# Mutational analysis of a nanobody modelled against a GIY-YIG domain protein

A leucine in one strand of the target offered the starting nanobody both a nonpolar side chain to rest against and a backbone available for hydrogen bonding. The target was a GIY-YIG domain-containing protein from Gammaproteobacteria.

Target sequence: MQTTEDCWFLYMVRTASGALYTGITTDVARRFLQHQQGTGAKALRGKGPLTLVFQCPAGDRSRASKLEYRLKQQPRADKLRLVEQQPDNLLLWLTGQP

Starting nanobody (VHH): EVQLVESGGGVVQPGGSLRLSCAASGFTISNYYLYWYRQAAGIERELIASISPRGSAHYVDSVKGRFTISRDNSENTMYLQMNSLRAEDTGLYYCAALQLPIYSGEPSEVYWGQGTLVTVSS

This is the structural model for those sequences.
């Protein structure tokens, strides 16, 4: 797999308490299953049941990492709006589409 | 009972085409992300294509331009059109569905099919 390969996704998970977790991966279904089974992110262990609330293509690893960083900087209210709106293009959404 | 059932696999010559189907029962695919995976002998299953509930498709580079994923919510079925097939496309092809529960808070479910075999050989 090449670092320039366009195979990365950004996704968001909601915990049982309502907390939002943002991540990137090349395989959202596999990664989500790892989180549910407790073999994924430490922050999500014991936080189930988990809900996948958003995913979108995010480009290569570098672009996906930049999108992840930008989304993590958003206030919770904006993340909830993202989940409600379910945009197909995250970069466009992040640039403040009116 | 929830099922995903793949069909359309078979033996084809290099350069040929196949169309795979993934029919869902026990749930409706409308709010699901749908995926095709491929597994060659001795290799872990790899994601090759995905399609969002709204129809936005994404592909790994090895199949881009040759494969087309689509969904037909009225038939509760997803498809994979495979053109310009190569020997390295040989393997078991699985579909998967991952729920995106909008506004509920219900946990997401991941459903898997059993696979359909595609063999590309001269």

All structures and binding outcomes described here came from computational prediction, and none was measured. Each round mutated the parent, meaning the best design up to that point. Residues are numbered sequentially along each chain, without an antibody numbering scheme.

## Round 1: Glu106Arg

Our model estimated that Glu106Arg did not change binding. This residue, in the binder's CDR3 loop, hydrogen-bonded to target Thr51 through its backbone, and arginine kept the bond. A main-chain contact can be indifferent to side-chain charge, which may explain why the reversal was tolerated. The parent was kept.

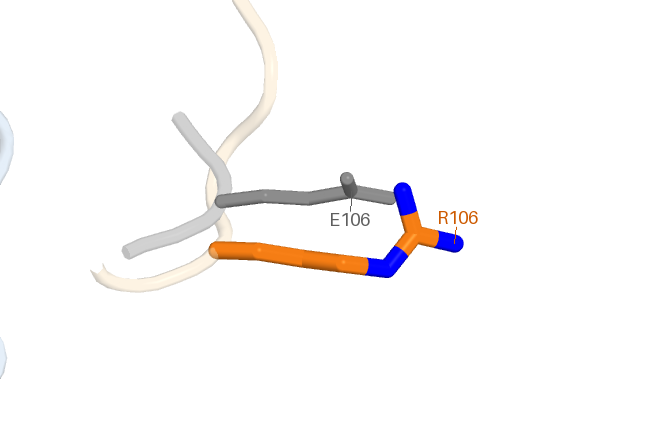
Glu106Arg, with the old side chain in gray and the new in orange; target residues, blue in close-ups, were too distant to be drawn here. Throughout, dashed lines are the polar contacts of just the one model drawn; the discussion ignores those that don't recur across predictions.

## Round 2: Pro107Gln/Ser108Glu

After Pro107Gln/Ser108Glu, the binder likely bound far more loosely, and the pair was discarded. In the parent's CDR3, Pro107 rested on target Pro49, while Ser108 lay against target Phe32 and Leu52 and hydrogen-bonded to Gln36 and the backbones of Leu50 and Leu52. The mutant could not be placed reliably on the target. A larger, charged residue may not have fitted the serine's niche, although losing the proline could also have contributed.

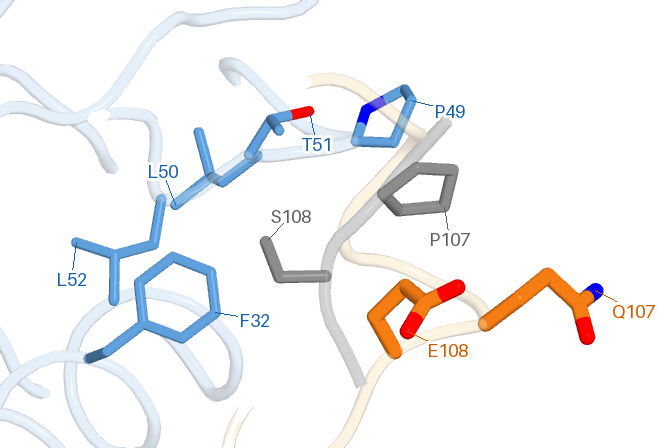
Pro107Gln/Ser108Glu with target Phe32 and Pro49 through Leu52.

## Round 3: Tyr103Phe

Our calculations indicated that Tyr103Phe was neutral toward complex formation. Either ring at this CDR3 position leaned on target Glu84, suggesting that the hydroxyl added little. Binder Leu100 lost its contact with target Gln86 at no evident cost. The parent was unchanged.

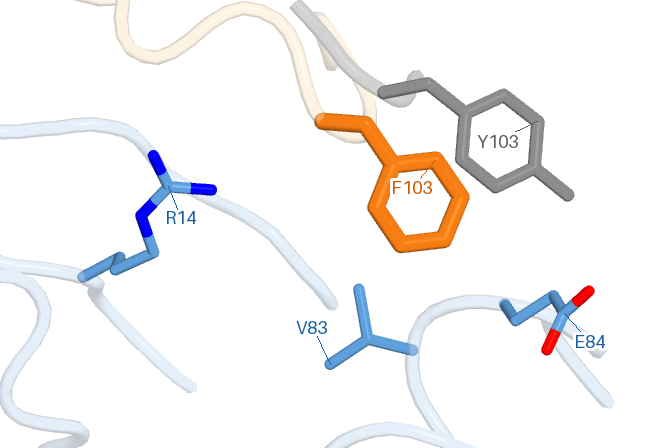
Tyr103Phe beside target Arg14, Val83 and Glu84.

## Round 4: Ile102Pro

Ile102Pro probably improved binding, according to the model, and the mutant became the parent. The isoleucine in CDR3 had made no persistent target contact, and proline only grazed target Arg14 and Val53. Nearby, however, binder Leu100 left target Gln86 and gained contacts with Leu52 and Phe54. Proline restricts backbone rotation, so it may have shaped the loop to seat its neighbor on this nonpolar surface.

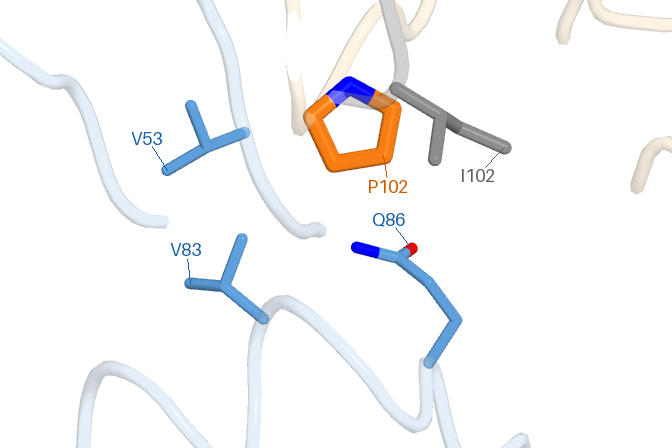
Ile102Pro near target Val53, Val83 and Gln86.

## Round 5: Tyr35Met

Our model estimated that Tyr35Met diminished binding, so tyrosine was retained. Tyr35, in CDR1, had hydrogen-bonded to target Gln55, whereas methionine lay against target Ala29. In this parent, the new nonpolar contact apparently did not make up for the tyrosine's polar one.

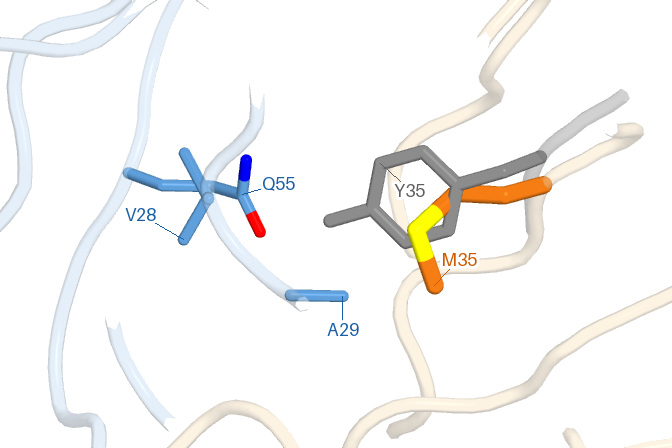
Tyr35Met with target Val28, Ala29 and Gln55.

## Round 6: His58Phe/Ser108Gln

After His58Phe/Ser108Gln, the binder was predicted to bind more loosely, and neither mutation was kept. In CDR2, phenylalanine preserved packing against target Phe9 and Pro57 but lost the histidine's hydrogen bonds to Asp6. In CDR3, glutamine kept the bonds to target Gln36 and Leu52 but lost the main-chain pairing with Leu50. Binder Glu106 and Pro107 also released target Thr51 and Pro49, respectively. Added packing, including binder Val110 against target Ala29, apparently failed to compensate, and the effects of the two mutations could not be separated.

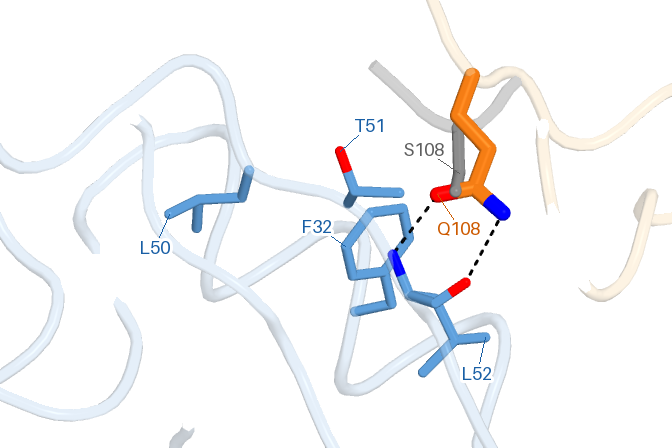
Ser108Gln among target Phe32, Leu50, Thr51 and Leu52.

## Round 7: Gly105Tyr

Our calculations indicated that Gly105Tyr neither favored nor disfavored the complex. The CDR3 glycine had only brushed target Arg14 and Thr51, whereas tyrosine spread across Arg14, Ala16 and Gly18. Covering more surface brought no clear predicted benefit, and the parent stood.

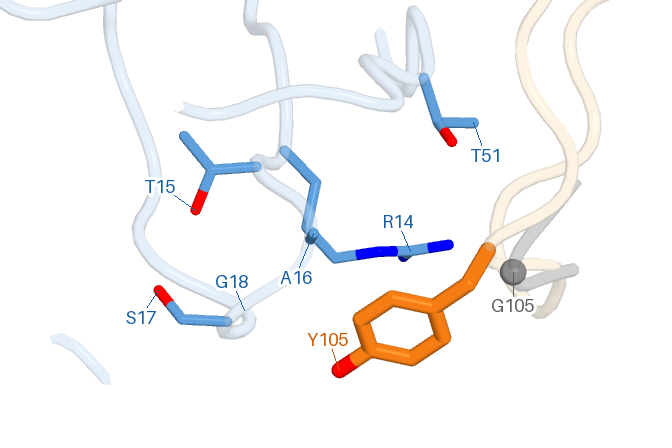
Gly105Tyr with target Arg14 through Gly18 and Thr51.

## Round 8: Tyr35Val/Glu106Asp

Tyr35Val/Glu106Asp probably impaired binding severely, as the model found no dependable arrangement of the complex. In the parent, Tyr35 had hydrogen-bonded to target Gln55, and the Glu106 backbone to target Thr51. Valine has no side-chain group for such a bond, and aspartate might have altered the CDR3 conformation, but neither was tested alone. The pair was rejected.

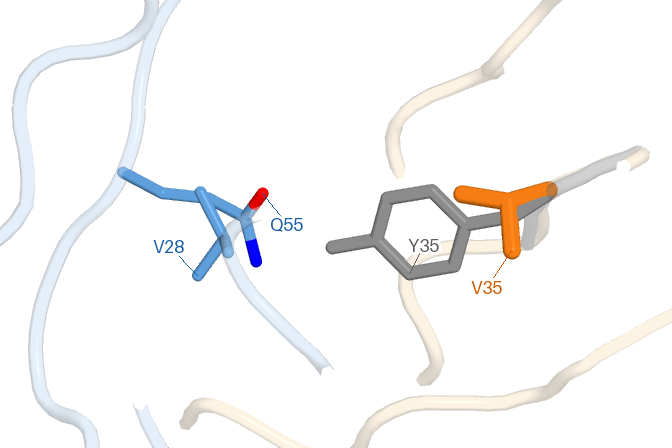
Tyr35Val, overlaid on the parent's pose, with target Val28 and Gln55.

## Round 9: Tyr35Gln/Tyr59His

Our model estimated that Tyr35Gln/Tyr59His greatly diminished binding, and the parent was kept. No trustworthy binding geometry emerged. Tyr59, in CDR2, had scarcely reached target Asp6, so disruption of the bond from binder Tyr35 to target Gln55 was a plausible cause. A structural role for Tyr59 could not be excluded.

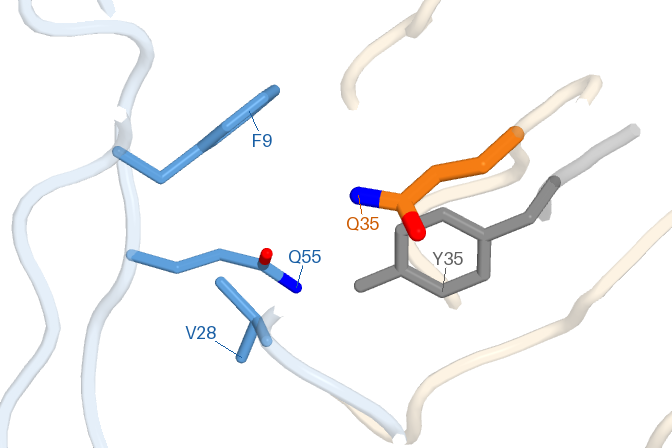
Tyr35Gln near target Phe9, Val28 and Gln55.

## Round 10: Leu98Tyr

After Leu98Tyr, the binder was expected to bind far more loosely. Leu98, at the base of CDR3, had nestled among target Ala29, Phe32 and Leu52, where a helix met a strand. The mutant had no well-defined position on the target, perhaps because this nonpolar recess could not accommodate a longer, rigid side chain with a polar tip. Leucine was retained.

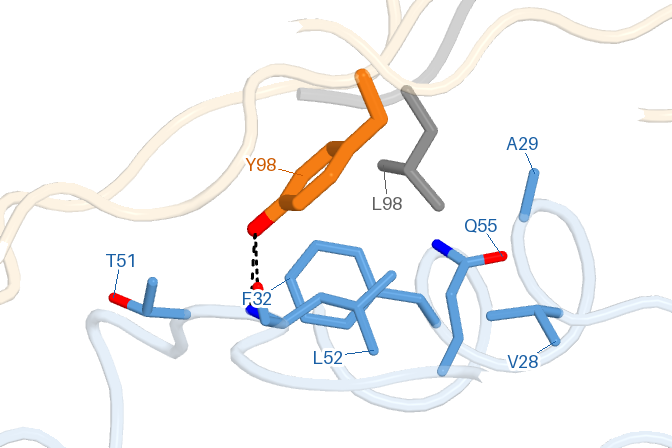
Leu98Tyr with target residues including Val28, Ala29, Phe32 and Leu52.

## Round 11: Tyr103Phe/Gly105Tyr

Our calculations indicated that Tyr103Phe/Gly105Tyr favored complex formation, and both mutations were carried forward. Tyr103 had only skimmed target Arg14 in this parent, whereas Phe103 rested on target Glu84. Tyr105 replaced the glycine's faint contacts with packing against target Arg14 and Gly18, and its backbone bonded to Thr51. Each mutation had been neutral alone, although Tyr103Phe was tested before Pro102 was present. The benefit therefore seemed to depend on the combination of residues in the loop.

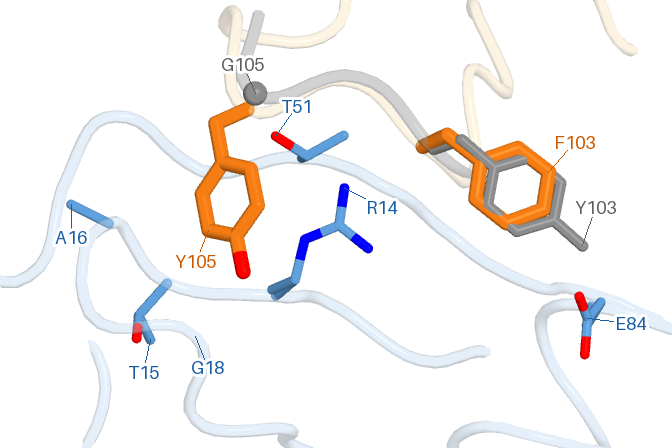
Tyr103Phe/Gly105Tyr with target residues including Arg14, Gly18, Thr51 and Glu84.

## Round 12: Pro101Leu

Pro101Leu probably improved binding by a large margin in the model, and the mutant became the parent. This CDR3 position still contacted target Thr51, but its backbone now hydrogen-bonded to Arg14 and paired with the main chain of Leu52. Proline lacks an amide hydrogen, so replacing it plausibly supplied a donor and let the loop align with the target strand. Elsewhere, binder Tyr33 bonded to the backbone of target Gln55 and binder Ser108 met target Thr51, while binder Leu100 released target Phe54.

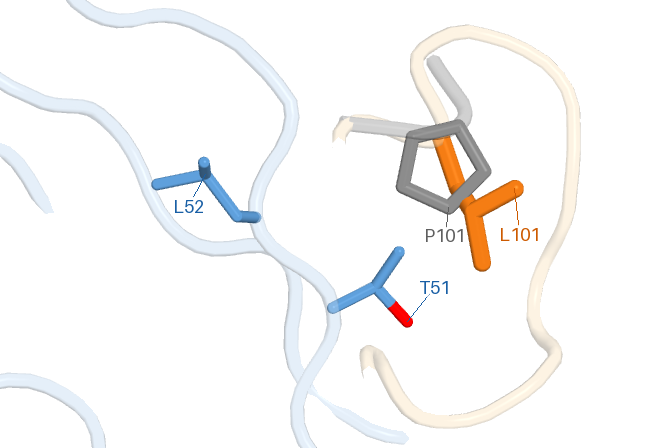
Pro101Leu beside target Thr51 and Leu52.

## Round 13: Tyr35Asn/Tyr105Gly

Our model estimated that Tyr35Asn/Tyr105Gly left binding about the same, and the parent remained. Asn35 lost the bond to target Gln55 and hardly reached Asp27 and Ala29, while Gly105 gave up the packing against target Arg14, Ala16 and Gly18. The backbone of binder Asp61 gained a bond to target Glu5. These contacts did not readily explain the tolerance, but the main-chain bonds acquired with Leu101 may have made both tyrosines less important.

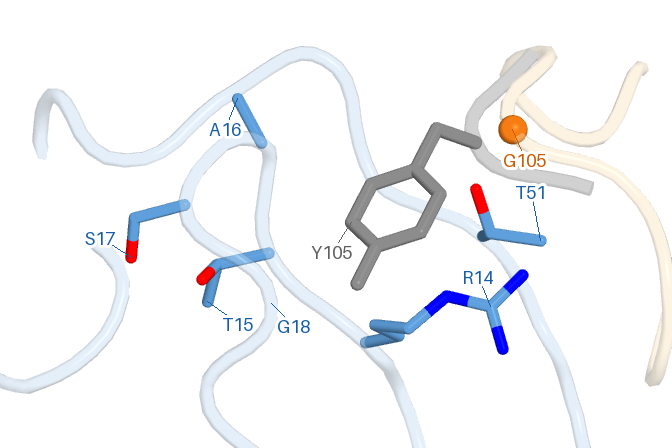
Tyr105Gly with target Arg14 through Gly18 and Thr51.

## Round 14: Val110Ile

After Val110Ile, the modelled binder likely bound as before. Valine, late in CDR3, touched Leu33 on a target helix, and isoleucine reached Ala29 as well. The extra carbon seemed to fit without adding much, and the mutation was not adopted.

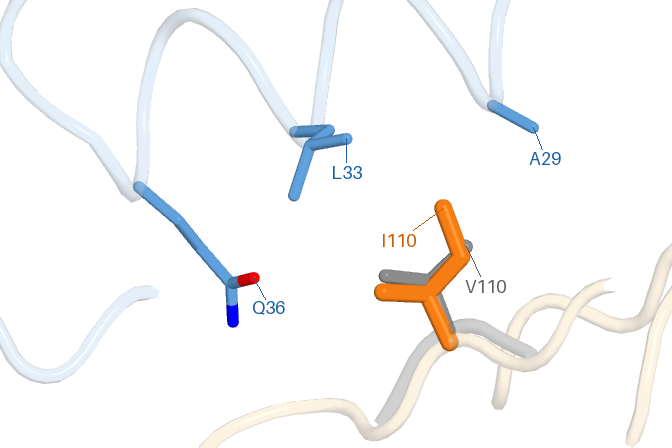
Val110Ile facing target Ala29, Leu33 and Gln36.

## Round 15: Tyr35Leu

Our calculations indicated that Tyr35Leu was neutral toward complex formation, so the parent was kept. Leucine lost the packing and hydrogen bond with target Gln55 and only grazed Ala29, while binder Asp61 again bonded to target Glu5. The contrast with Tyr35Met suggested that the remodelled CDR3 had reduced reliance on Tyr35, although the same substitution was never compared across parents.

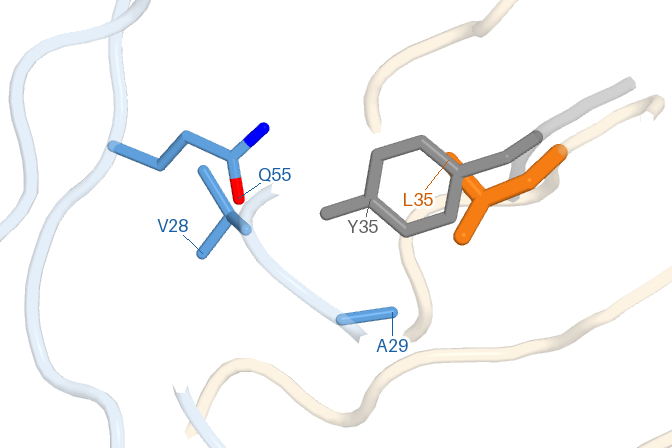
Tyr35Leu with target Val28, Ala29 and Gln55.

## Round 16: Leu101Phe

Leu101Phe probably impaired binding greatly, by the model's estimate, and was discarded. Phenylalanine preserved the backbone bonds to target Arg14 and Leu52 and the packing against Thr51. The only contact lost was between binder framework residue Trp112 and target Ala29. The bulky ring may have strained the fit, but the contacts did not account for so large a decline.

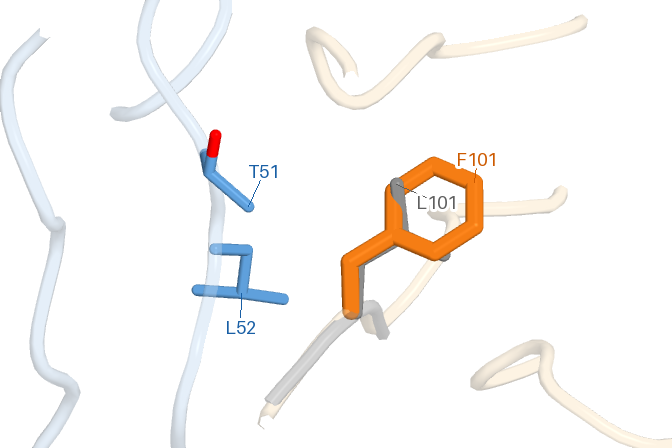
Leu101Phe beside target Thr51 and Leu52.

## Round 17: Leu101Val/Pro102Ile

Our model estimated that Leu101Val/Pro102Ile did not alter binding, and the parent stood. Val101 lost the bond to target Arg14 but kept the Thr51 contact and the main-chain pairing with Leu52. Ile102, like proline, bonded to target Arg14 through its backbone and touched Gln86, and it also reached Val83. Binder Leu100 traded target Leu52 for Gln86, while binder Tyr33 picked up the Leu52 contact. Proline at 102 may have mattered less once its neighbor could pair with the strand.

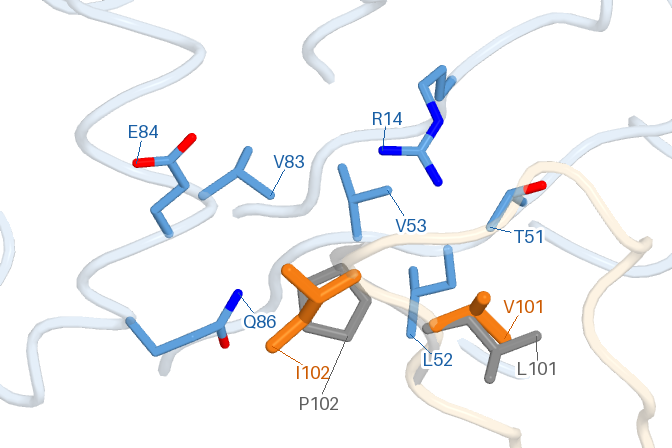
Leu101Val/Pro102Ile with target residues including Arg14, Thr51, Leu52, Val83 and Gln86.

## Round 18: Tyr105Trp

After Tyr105Trp, the binder was predicted to bind as before, and tyrosine stayed. Tryptophan still covered target Arg14 and Gly18, exchanging Ala16 for Ser17. This surface appeared open enough to accept a larger ring without rewarding it.

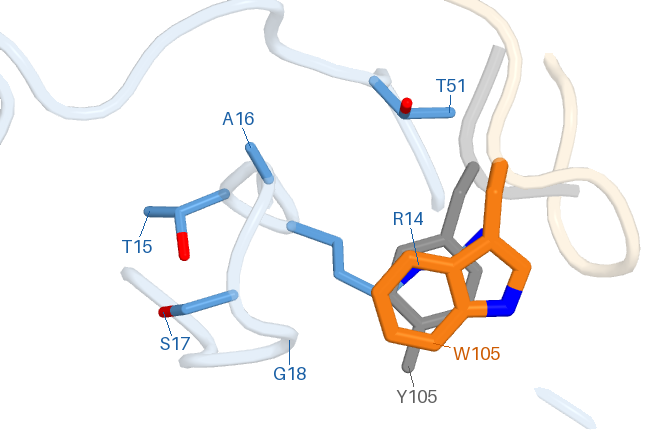
Tyr105Trp with target Arg14 through Gly18 and Thr51.

## Round 19: Ser108Arg

Our calculations indicated that Ser108Arg strongly disfavored complex formation, and it was rejected. Arginine kept only the bond from its backbone to target Gln36, losing the packing against Phe32 and Thr51 and the bonds to the Leu50 and Leu52 main chain. Binder Leu98, Pro102 and Glu106 also lost contacts, which gains at binder Arg45 and Leu100 did not offset. The long, charged side chain presumably pried the loop away from a site where serine fitted closely.

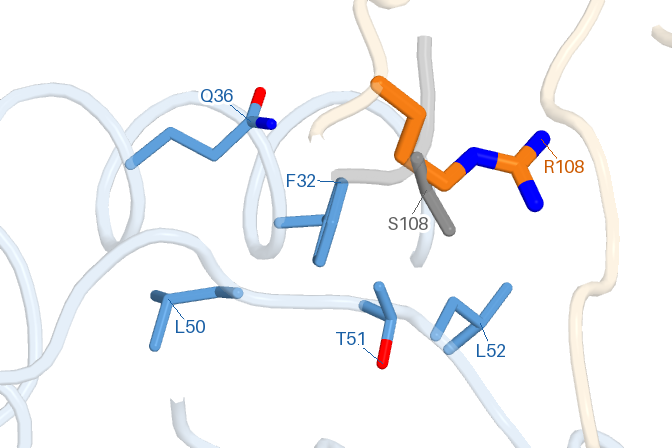
Ser108Arg among target Phe32, Gln36 and Leu50 through Leu52.

## Resulting design and target preferences

The best design was the round 12 mutant, which carried Pro101Leu/Ile102Pro/Tyr103Phe/Gly105Tyr and was predicted to bind far better than the starting nanobody.

Final sequence: EVQLVESGGGVVQPGGSLRLSCAASGFTISNYYLYWYRQAAGIERELIASISPRGSAHYVDSVKGRFTISRDNSENTMYLQMNSLRAEDTGLYYCAALQLLPFSYEPSEVYWGQGTLVTVSS

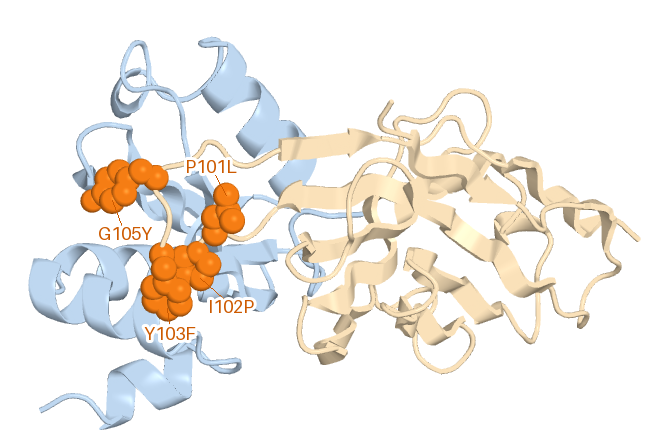
The whole final complex, with the target in pale blue, the binder in pale orange and side chains that differ from the start as orange spheres.

Above all, the predictions favored a CDR3 that could hydrogen-bond to the target main chain at Leu50 and Leu52. At binder position 108 this called for a small polar serine, as every variant with glutamate, glutamine or arginine fared worse, though only arginine was tested alone. Position 101 was best served by an aliphatic residue with a free backbone amide: leucine was favored, valine was tolerated alongside Ile102, and proline and phenylalanine were much poorer. Binder Leu98 suited the nonpolar recess at target Phe32 and Leu52, where tyrosine was strongly disfavored.

Around this core, the predicted preferences depended on context. Binder Pro102 and the Phe103/Tyr105 pair helped when introduced, and Tyr35 appeared to matter in an earlier parent, yet positions 35, 102 and 105 later accepted substitutions. Extra side-chain contact alone, at 105 or 110, brought no clear gain. Overall, the predictions favored preserving the backbone pairing and avoiding added bulk at binder Leu98, Leu101 and Ser108.